# Antibody Fv designs against a Novosphingobium acyl-CoA thioester hydrolase

The target is an acyl-CoA thioester hydrolase from Novosphingobium.

Target sequence: MAKPDPALLDPARYPFSCRIEPRFGDLDLNMHINNVAMAGMLEDARVRFFREAGGHKHLAGLSTMVASISIDYLGETHYPDAVTVHGAIERLGRTSQQVVQVVMQGDSPVVFARTVIVMVGLEGPAPLTDGYLENAGPWMFRA

Starting Fv, with heavy chain (HC) and light chain (LC) each numbered sequentially: VH: QVQLVQSGAEVKKPGASVKVSCKASGYTFTDYAIHWVRQAPGQGLEWMGYIDPANGNTKYNEKFKGKATMTSDTSASTAYMELSSLRSDDTAVYYCARDLGIVSNSLYWGQGTTVTVSS VL: DIVMTQSPSTLSASVGDRVTITCKASQSIYKQLAWYQQKPGKAPKLLISDASKLESGVPSRFSGSGSGTEFTLTISSLQPDDFATYFCQQAFGQRTTFGQGTKLEIK

Backbone model:
């Protein structure tokens, strides 16, 4: 299994983080957070990130849609310990952004994800607004 | 395999208009934007704007608003750029170029179309 | 608009030399920078995307580096085919701009 670039596993390079507490129903038979529940936690964290970054204020009537997500499961997770989901914008394109997330439990990176999010208008993909692009600066992945 | 073939050289008088075509092949035309770039004689590259063939959306460099009109015909896999009210300083090579997808404006280029504006 | 400034404007070098061309952005563009080669009478050719990603078919003597506001293109050992004009491009967001170009000439 190919691992992400080590820089992408360093939480200090991510401007956003939030803490998520697993629930018993999130677990598989081995008492680990199951892969579907982890995808849900990644989504929840992306929504929190988007709102904290103020992205909703710069949509200008457009909406967002996830076009793809890749998830690398790097290590075991343990209940009931919380996870910390870190988030950053990795890239800004014409109509899209790429968001990277690393999930930490303690000092251990347990998940890495990359998500393509498309700005959508009435006639399909629409360009990111100038306000959205300017707002994104503080939330970029720290190279 | 990606190929952008542009229409041939044009000689025009001041005040006329010109419509340059850019026929795409080797990929799904609506998956990528088409950019237009100008290079005046002996000069660098100047981005004019783009069109997204999937929906017809355009973005223009402020310098070319009102001068250039970008359109596309998805059934023909062809993009067009029309220049109006030509002046001698519109003499340039005009390139169409495809981006690398929704996350990148890096470009693959057509061969260019020379537009000469002279009396 | 994001202004891209290249240096030097002209560079004289010999076959076998290592050369470096620099591009500065007026604001951070992270790694969203491309490099192009243009020979006289020809369209630009994409060499490098994302500051350092070498395009397919481009010789490995070409490399790119940098992030934020300062970027470099390096040719480790010049070949006769490498004498051309090189452009950087910021590919950040829905707009793009080019550097003014660097002409690489035979010494």
């Amino acid at each position: 299994m190919a691992k992400p670039d080590p820089a992408l596993l360093d939480p200090a390079r991510y401007p956003f983080s939030c803490r998520i507490e697993p629930r018993f129903g999130d677990l598989d038979l081995n008492m680990h957070i199951n892969n579907v529940a982890m995808a849900g936690m990644l989504e929840d964290a992306r929504v929190r990130f988007f709102r904290e970054a103020g992205g909703h204020k710069h949509l200008a009537g457009l909406s967002t849609m996830v076009a793809s997500i890749s998830i690398d499961y790097l290590g075991e997770t343990h209940y009931p310990d919380a996870v910390t989901v870190h988030g950053a914008i990795e890239r800004l394109g014409r109509t899209s952004q790429q968001v990277v997330q690393v999930v930490m439990q303690g000092d251990s990176p347990v998940v890495f994800a990359r998500t393509v999010i498309v700005m959508v208008g009435l006639e399909g993909p629409a360009p990111l607004t100038d306000g959205y692009l300017e707002n994104a600066g503080p939330w970029m992945f720290r190279a | 395999q990606v190929q952008l073939v542009q229409s041939g050289a044009e000689v025009k008088k001041p005040g006329a208009s010109v419509k340059v075509s850019c026929k795409a092949s080797g990929y799904t035309f609506t998956d990528y934007a088409i950019h237009w770039v100008r290079q005046a004689p002996g000069q660098g590259l100047e981005w004019m704007g783009y069109i997204d063939p999937a929906n017809g959306n355009t973005k223009y460099n402020e310098k070319f608003k009102g001068k250039a009109t970008m359109t596309s015909d998805t059934s023909a896999s062809t993009a067009y750029m029309e220049l109006s009210s030509l002046r001698s300083d519109d003499t340039a090579v005009y390139y169409c170029a495809r981006d690398l997808g929704i996350v990148s404006n890096s470009l693959y280029w057509g061969q260019g179309t020379t537009v000469t504006v002279s009396s | 608009d994001i202004v891209m400034t290249q240096s030097p404007s002209t560079l004289s070098a010999s076959v076998g030399d290592r050369v470096t061309i620099t591009c500065k952005a007026s604001q951070s563009i992270y790694k969203q920078l491309a490099w192009y080669q243009q020979k006289p009478g020809k369209a630009p050719k994409l060499l490098i995307s994302d500051a350092s990603k070498l395009e397919s078919g481009v010789p490995s003597r070409f490399s790119g580096s940098g992030s934020g506001t300062e970027f470099t293109l390096t040719i480790s050992s010049l070949q006769p085919d490498d004498f051309a004009t090189y452009f950087c491009q910021q590919a950040f967001g829905q707009r793009t701009t080019f550097g003014q170009g660097t002409k690489l000439e035979i010494k």

All structures and binding changes here are computed predictions, not measurements.

1. HC S106A with LC Q32Y, computed against the starting design as parent, is strongly negative for binding. In the parent, LC Q32 lies against target R91 and L92 and hydrogen bonds to the L92 backbone, while HC S106 has no stable contact. The variant cannot be placed on the target with confidence. A tyrosine may be too bulky to reproduce the glutamine's hydrogen bond, but the effects of the two mutations are not separated. Neither is kept.

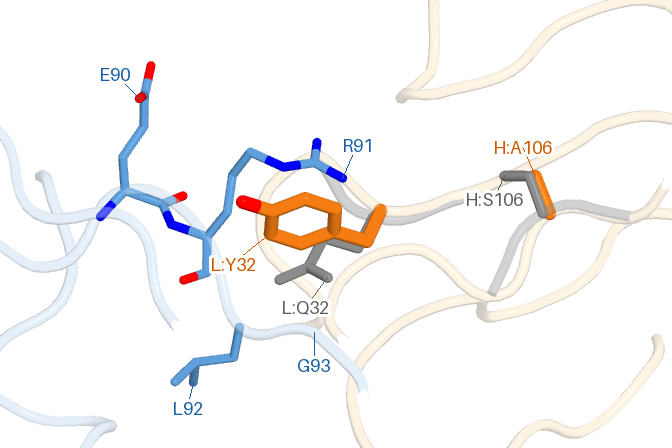
LC Q32Y and HC S106A are overlaid on the parent's pose near target E90, R91, L92 and G93, with old side chains in gray, new ones in orange and target residues in blue. Here and below, any dashes link polar atoms that lie close in one sampled model; the text goes by what most predictions agree on, which may be fewer bonds.

2. Against the parent, the HC V103Y design roughly ties on predicted affinity. Either residue hydrogen bonds to target R91 through its own backbone, which may explain why a larger side chain is tolerated. The tyrosine also reaches target V116. Elsewhere, HC K59 gains a salt bridge to target D130, and LC F92 replaces LC Y30 against target M140. The added contacts bring no clear benefit, and the parent stays.

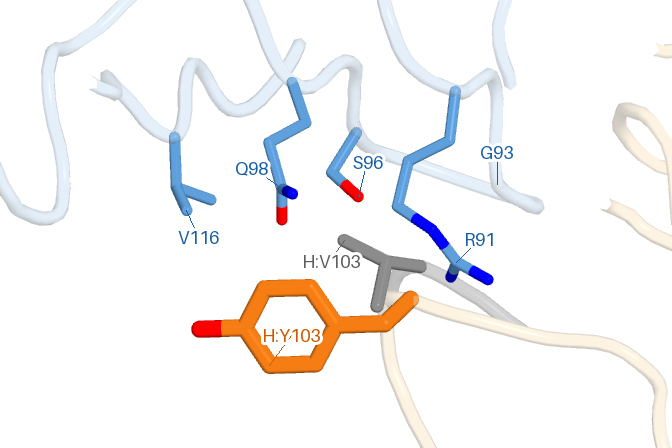
HC V103Y is shown with target R91, G93, S96, Q98 and V116.

3. Where HC D99E is made, predicted affinity climbs sharply. The aspartate in CDR-H3 already forms a salt bridge with R94, in a target loop. Glutamate keeps the bridge and also packs against the arginine, probably because its extra methylene gives it more reach. Nearby, HC V103 gains contact with target S96 and Q97, while HC I102 stops packing against S96 and LC Y30 leaves target E90 and F141. This design becomes the parent.

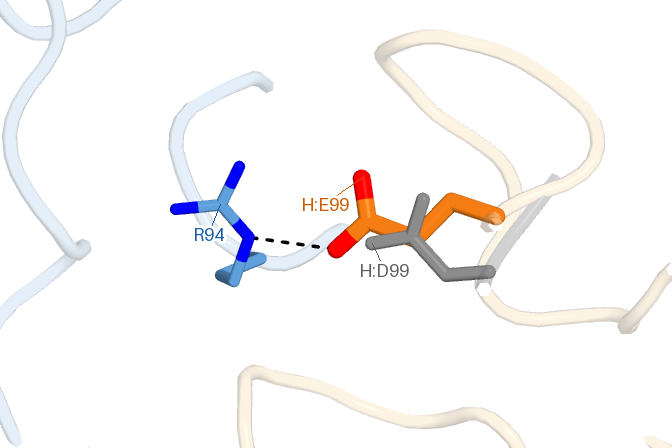
HC D99E is shown with target R94.

4. As for HC D52K, the binder is predicted to end up binding far worse. HC D52, in CDR-H2, lies against target R94 and is its other salt-bridge partner. With lysine there, no reliable complex emerges. The likely cause is the charge reversal, which removes an attraction and sets a positive side chain beside the arginine. The mutation is dropped.

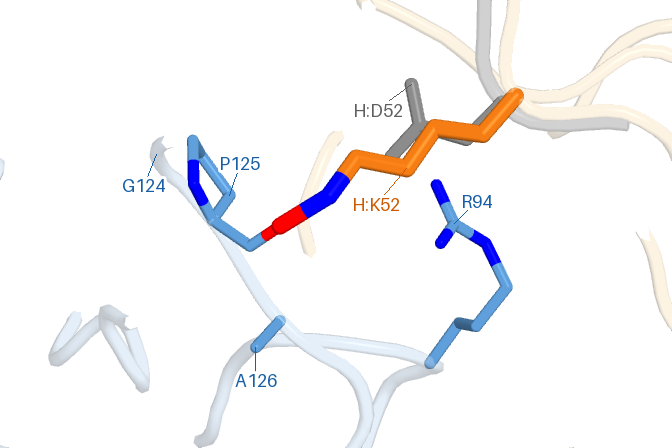
HC D52K is shown with target R94, G124, P125 and A126.

5. LC D50P, computed against the parent, is about flat for binding. The aspartate in CDR-L2 forms a salt bridge with R91, on a target strand, whereas proline simply rests against that residue. This suggests that the charge pair at R91 is dispensable, or that the new packing makes up for it. The parent keeps LC D50.

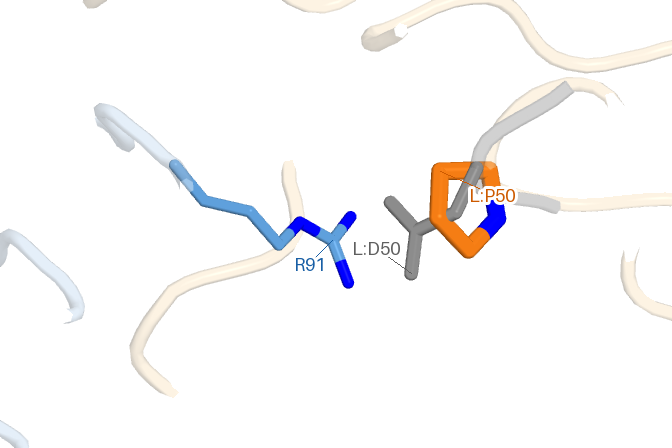
LC D50P is shown with target R91.

6. Against the parent, the design with HC A33I and LC D50E loses heavily on predicted affinity. Beforehand, HC A33 touches target R94 and LC D50 pairs with target R91; afterwards, the binding position is too uncertain to read. A branched isoleucine may crowd the space around R94. That seems the likelier cause, since LC position 50 accepts proline and glutamate preserves its charge, but neither mutation is tried alone. Both are discarded.

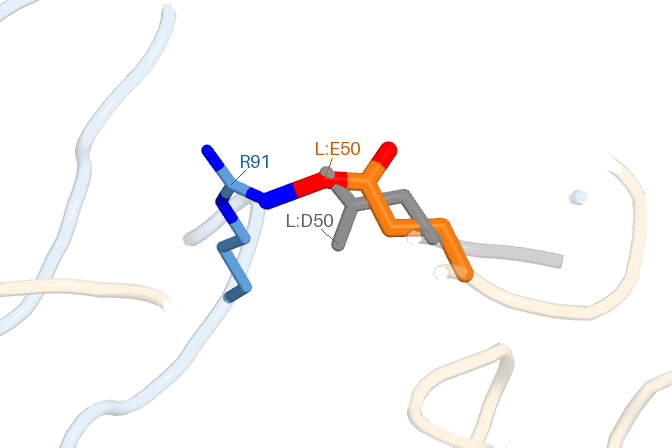
LC D50E is shown with target R91.

7. Where HC I102V is made, modelled affinity is more or less preserved. The isoleucine sits against target V116, and its backbone hydrogen bonds to target S96. The shorter valine only grazes those residues, and HC V103 also loses touch with V116. The thinner packing has little apparent cost, so these contacts may contribute only modestly. The parent is unchanged.

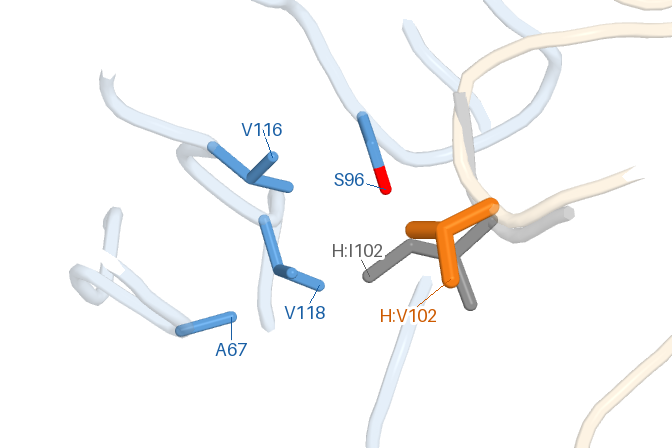
HC I102V is shown with target A67, S96, V116 and V118.

8. As for HC A54Y, the binder is expected to end up binding better. The alanine in CDR-H2 makes no lasting contact, but tyrosine extends to target G124 and P125. Glycine leaves the backbone accessible and proline offers a nonpolar ring, so this loop plausibly suits an aromatic side chain. A salt bridge also appears between LC R95 and target D130 and may share in the gain. This design becomes the parent, carrying HC D99E and A54Y.

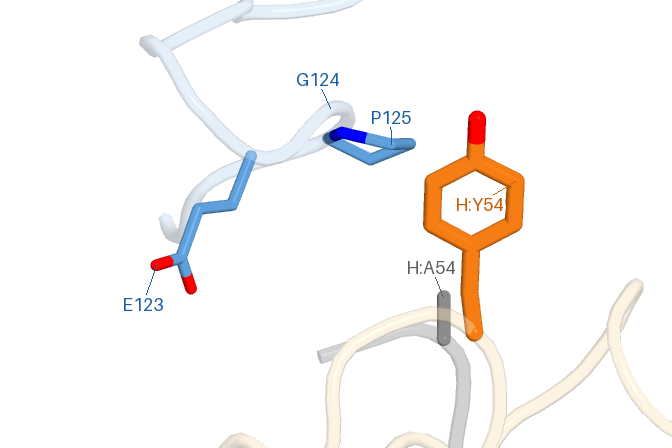
HC A54Y is shown with target E123, G124 and P125.

9. HC E99D, computed against the parent, is negative for binding. Returning to aspartate retains the salt bridge to target R94 but gives up the packing against it. HC V103 loses contact with target S96, Q97 and Q98, while HC I102 settles back against S96. This largely mirrors design 3 and supports the idea that length matters here even when the charge is the same. HC E99 stays.

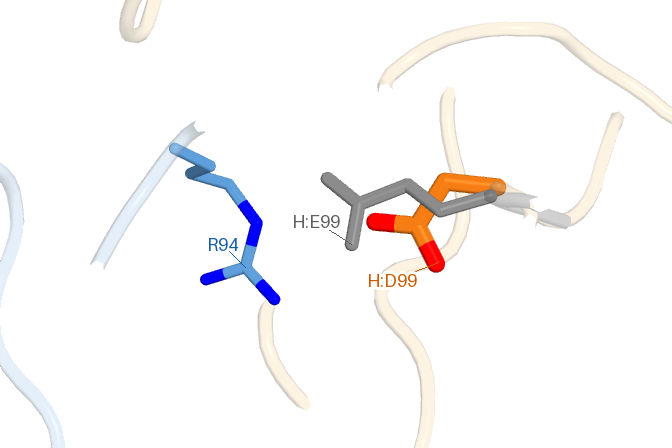
HC E99D is shown with target R94.

10. Against the parent, the design with HC D52I and LC Q32Y loses by a wide margin on predicted affinity. It yields no dependable pose, so only the old contacts offer clues. Isoleucine cannot form the salt bridge that HC D52 makes with target R94, and tyrosine may disrupt the fit of LC Q32 against target R91 and the L92 backbone. Both positions feature in earlier losses, and either could be responsible. Neither mutation is kept.

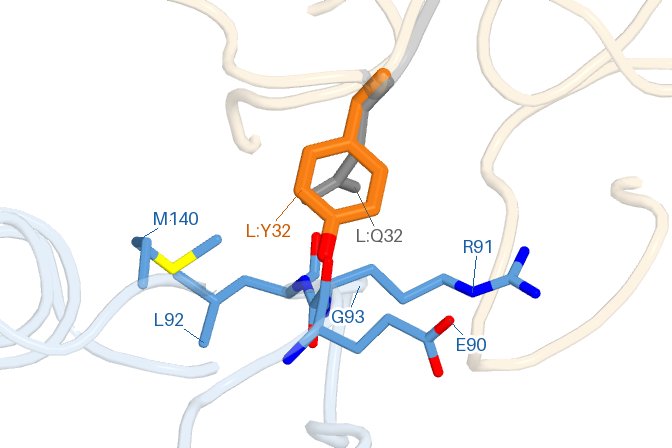
LC Q32Y is overlaid on the parent's pose near target E90, R91, L92, G93 and M140.

11. Where HC N57W and LC D50G are made, computed affinity falls steeply. In the parent, HC N57 just brushes target E123 and P125, and LC D50 pairs with target R91. The variant has no trustworthy placement. Tryptophan may be too large for the space beside the target loop, or glycine may cost the salt bridge without supplying the packing that proline does. The contacts cannot settle which, and the parent stays.

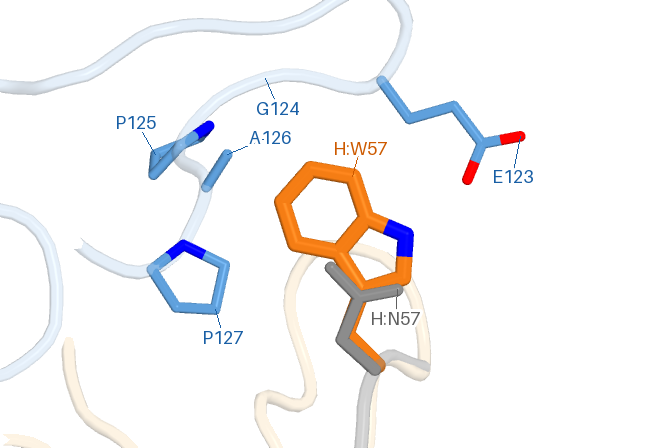
HC N57W is overlaid on the parent's pose beside target E123 through P127.

12. As for HC E99T with LC Y30W, the binder is predicted to end up binding much worse. The parent's HC E99 holds target R94 and its LC Y30 lies against target M140, while the variant's contacts cannot be assigned with confidence. Threonine is short and uncharged, so a weaker hold on R94 would fit the other results at this position. The larger tryptophan may also contribute. Both mutations are dropped.

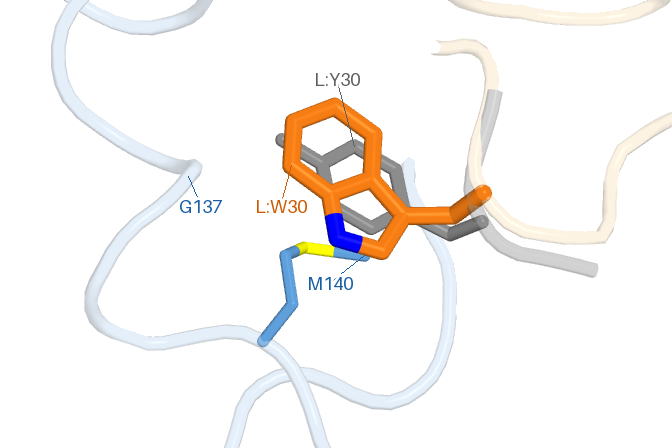
LC Y30W is shown with target G137 and M140.

13. LC Q94N, computed against the parent, is essentially flat for binding. The glutamine in CDR-L3 contacts target R94 and P127. The shorter asparagine stays against R94, loses P127 and hydrogen bonds to the backbone of target L128. The exchange appears to be an even one, and the parent retains glutamine.

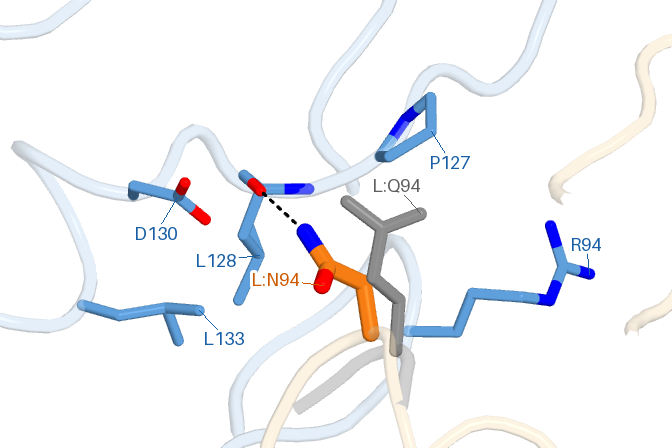
LC Q94N is shown with target R94, P127, L128, D130 and L133.

14. Against the parent, the design with HC I102R and LC Y30T loses on predicted affinity. The arginine still touches target V116 and the threonine still touches target M140. However, the backbone hydrogen bond from HC position 102 to target S96 disappears, as does the salt bridge from LC R95 to target D130. A charge beside nonpolar V116 or a smaller surface against M140 could each be unfavorable. Neither mutation is carried forward.

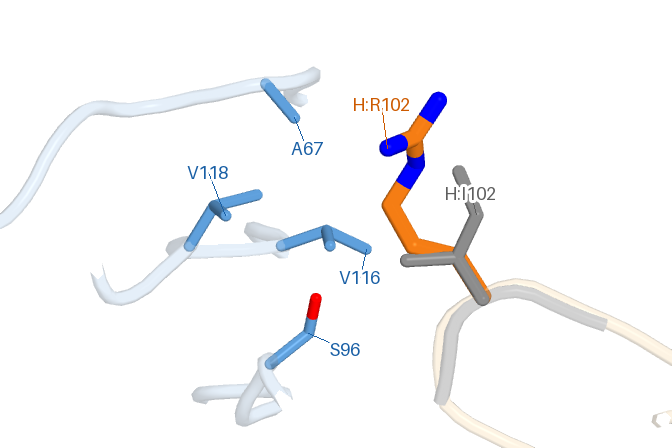
HC I102R is shown with target A67, S96, V116 and V118.

15. Where HC L107D and LC Q94N are made, predicted affinity climbs. LC N94 hydrogen bonds to the target L128 backbone, this time keeping contact with both R94 and P127. HC I102 trades its hydrogen bond to target S96 for a main-chain bond with target R94 and gains contact with target Q98, while HC V103 leaves target S96 and Q97. Because LC Q94N alone is flat on the same parent, HC L107D appears to matter, by itself or in combination. Neither leucine nor aspartate makes a stable target contact there, so the effect is presumably indirect. Both mutations are kept.

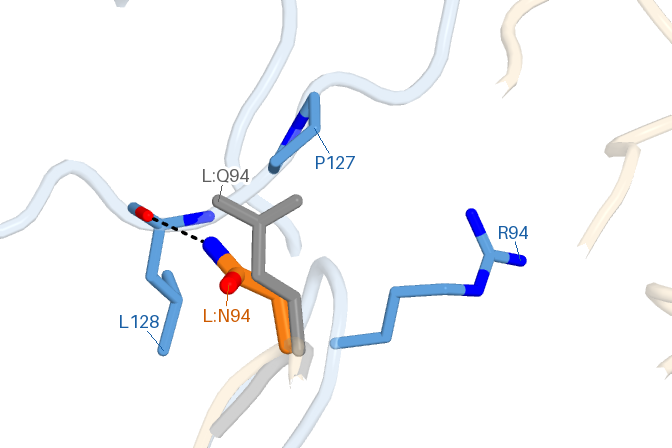
LC Q94N is shown with target R94, P127 and L128.

Design 15 is the best overall, carrying HC A54Y, HC D99E, HC L107D and LC Q94N. Its interface is modelled with confidence, and it is predicted to bind far better than the starting Fv.

Final sequence: VH: QVQLVQSGAEVKKPGASVKVSCKASGYTFTDYAIHWVRQAPGQGLEWMGYIDPYNGNTKYNEKFKGKATMTSDTSASTAYMELSSLRSDDTAVYYCARELGIVSNSDYWGQGTTVTVSS VL: DIVMTQSPSTLSASVGDRVTITCKASQSIYKQLAWYQQKPGKAPKLLISDASKLESGVPSRFSGSGSGTEFTLTISSLQPDDFATYFCQQAFGNRTTFGQGTKLEIK

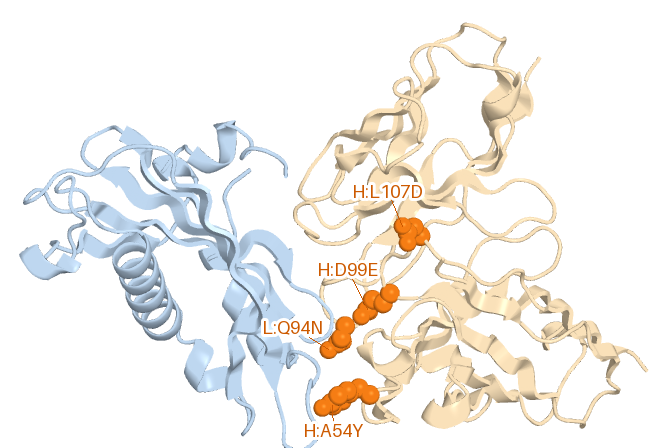
The final complex is shown with the target in pale blue, the binder in pale orange and the side chains that differ from the start as orange spheres.

The predictions favor a binder built around target R94. Acidic side chains at HC 52 and HC 99 pair with it, and glutamate does better than aspartate at HC 99. HC Y50 and LC N94 pack against the same arginine, while HC I102 and LC G93 bond to its backbone. On the target loop from E123 to L128, the favored design sets an aromatic ring at HC 54 against P125 and uses the amides of HC N55 and LC N94 to hydrogen bond to the backbone. Aspartate at HC 107 is favored alongside LC N94, despite having no stable contact of its own.

On the light chain side, the best design keeps LC Q32 against target R91 and L92, LC F92 against target L92 and L133, LC Y30 against target M140, and LC R95 paired with target D130. There is some latitude, since proline at LC 50, valine at HC 102 and tyrosine at HC 103 are each about neutral. The clearest things to avoid are a positive charge at HC 52 and a shorter side chain at HC 99. Added bulk at HC 33, HC 57 or LC 32, arginine at HC 102, glycine or glutamate at LC 50 and replacement of LC Y30 also call for caution, although their predicted losses all come from paired mutations.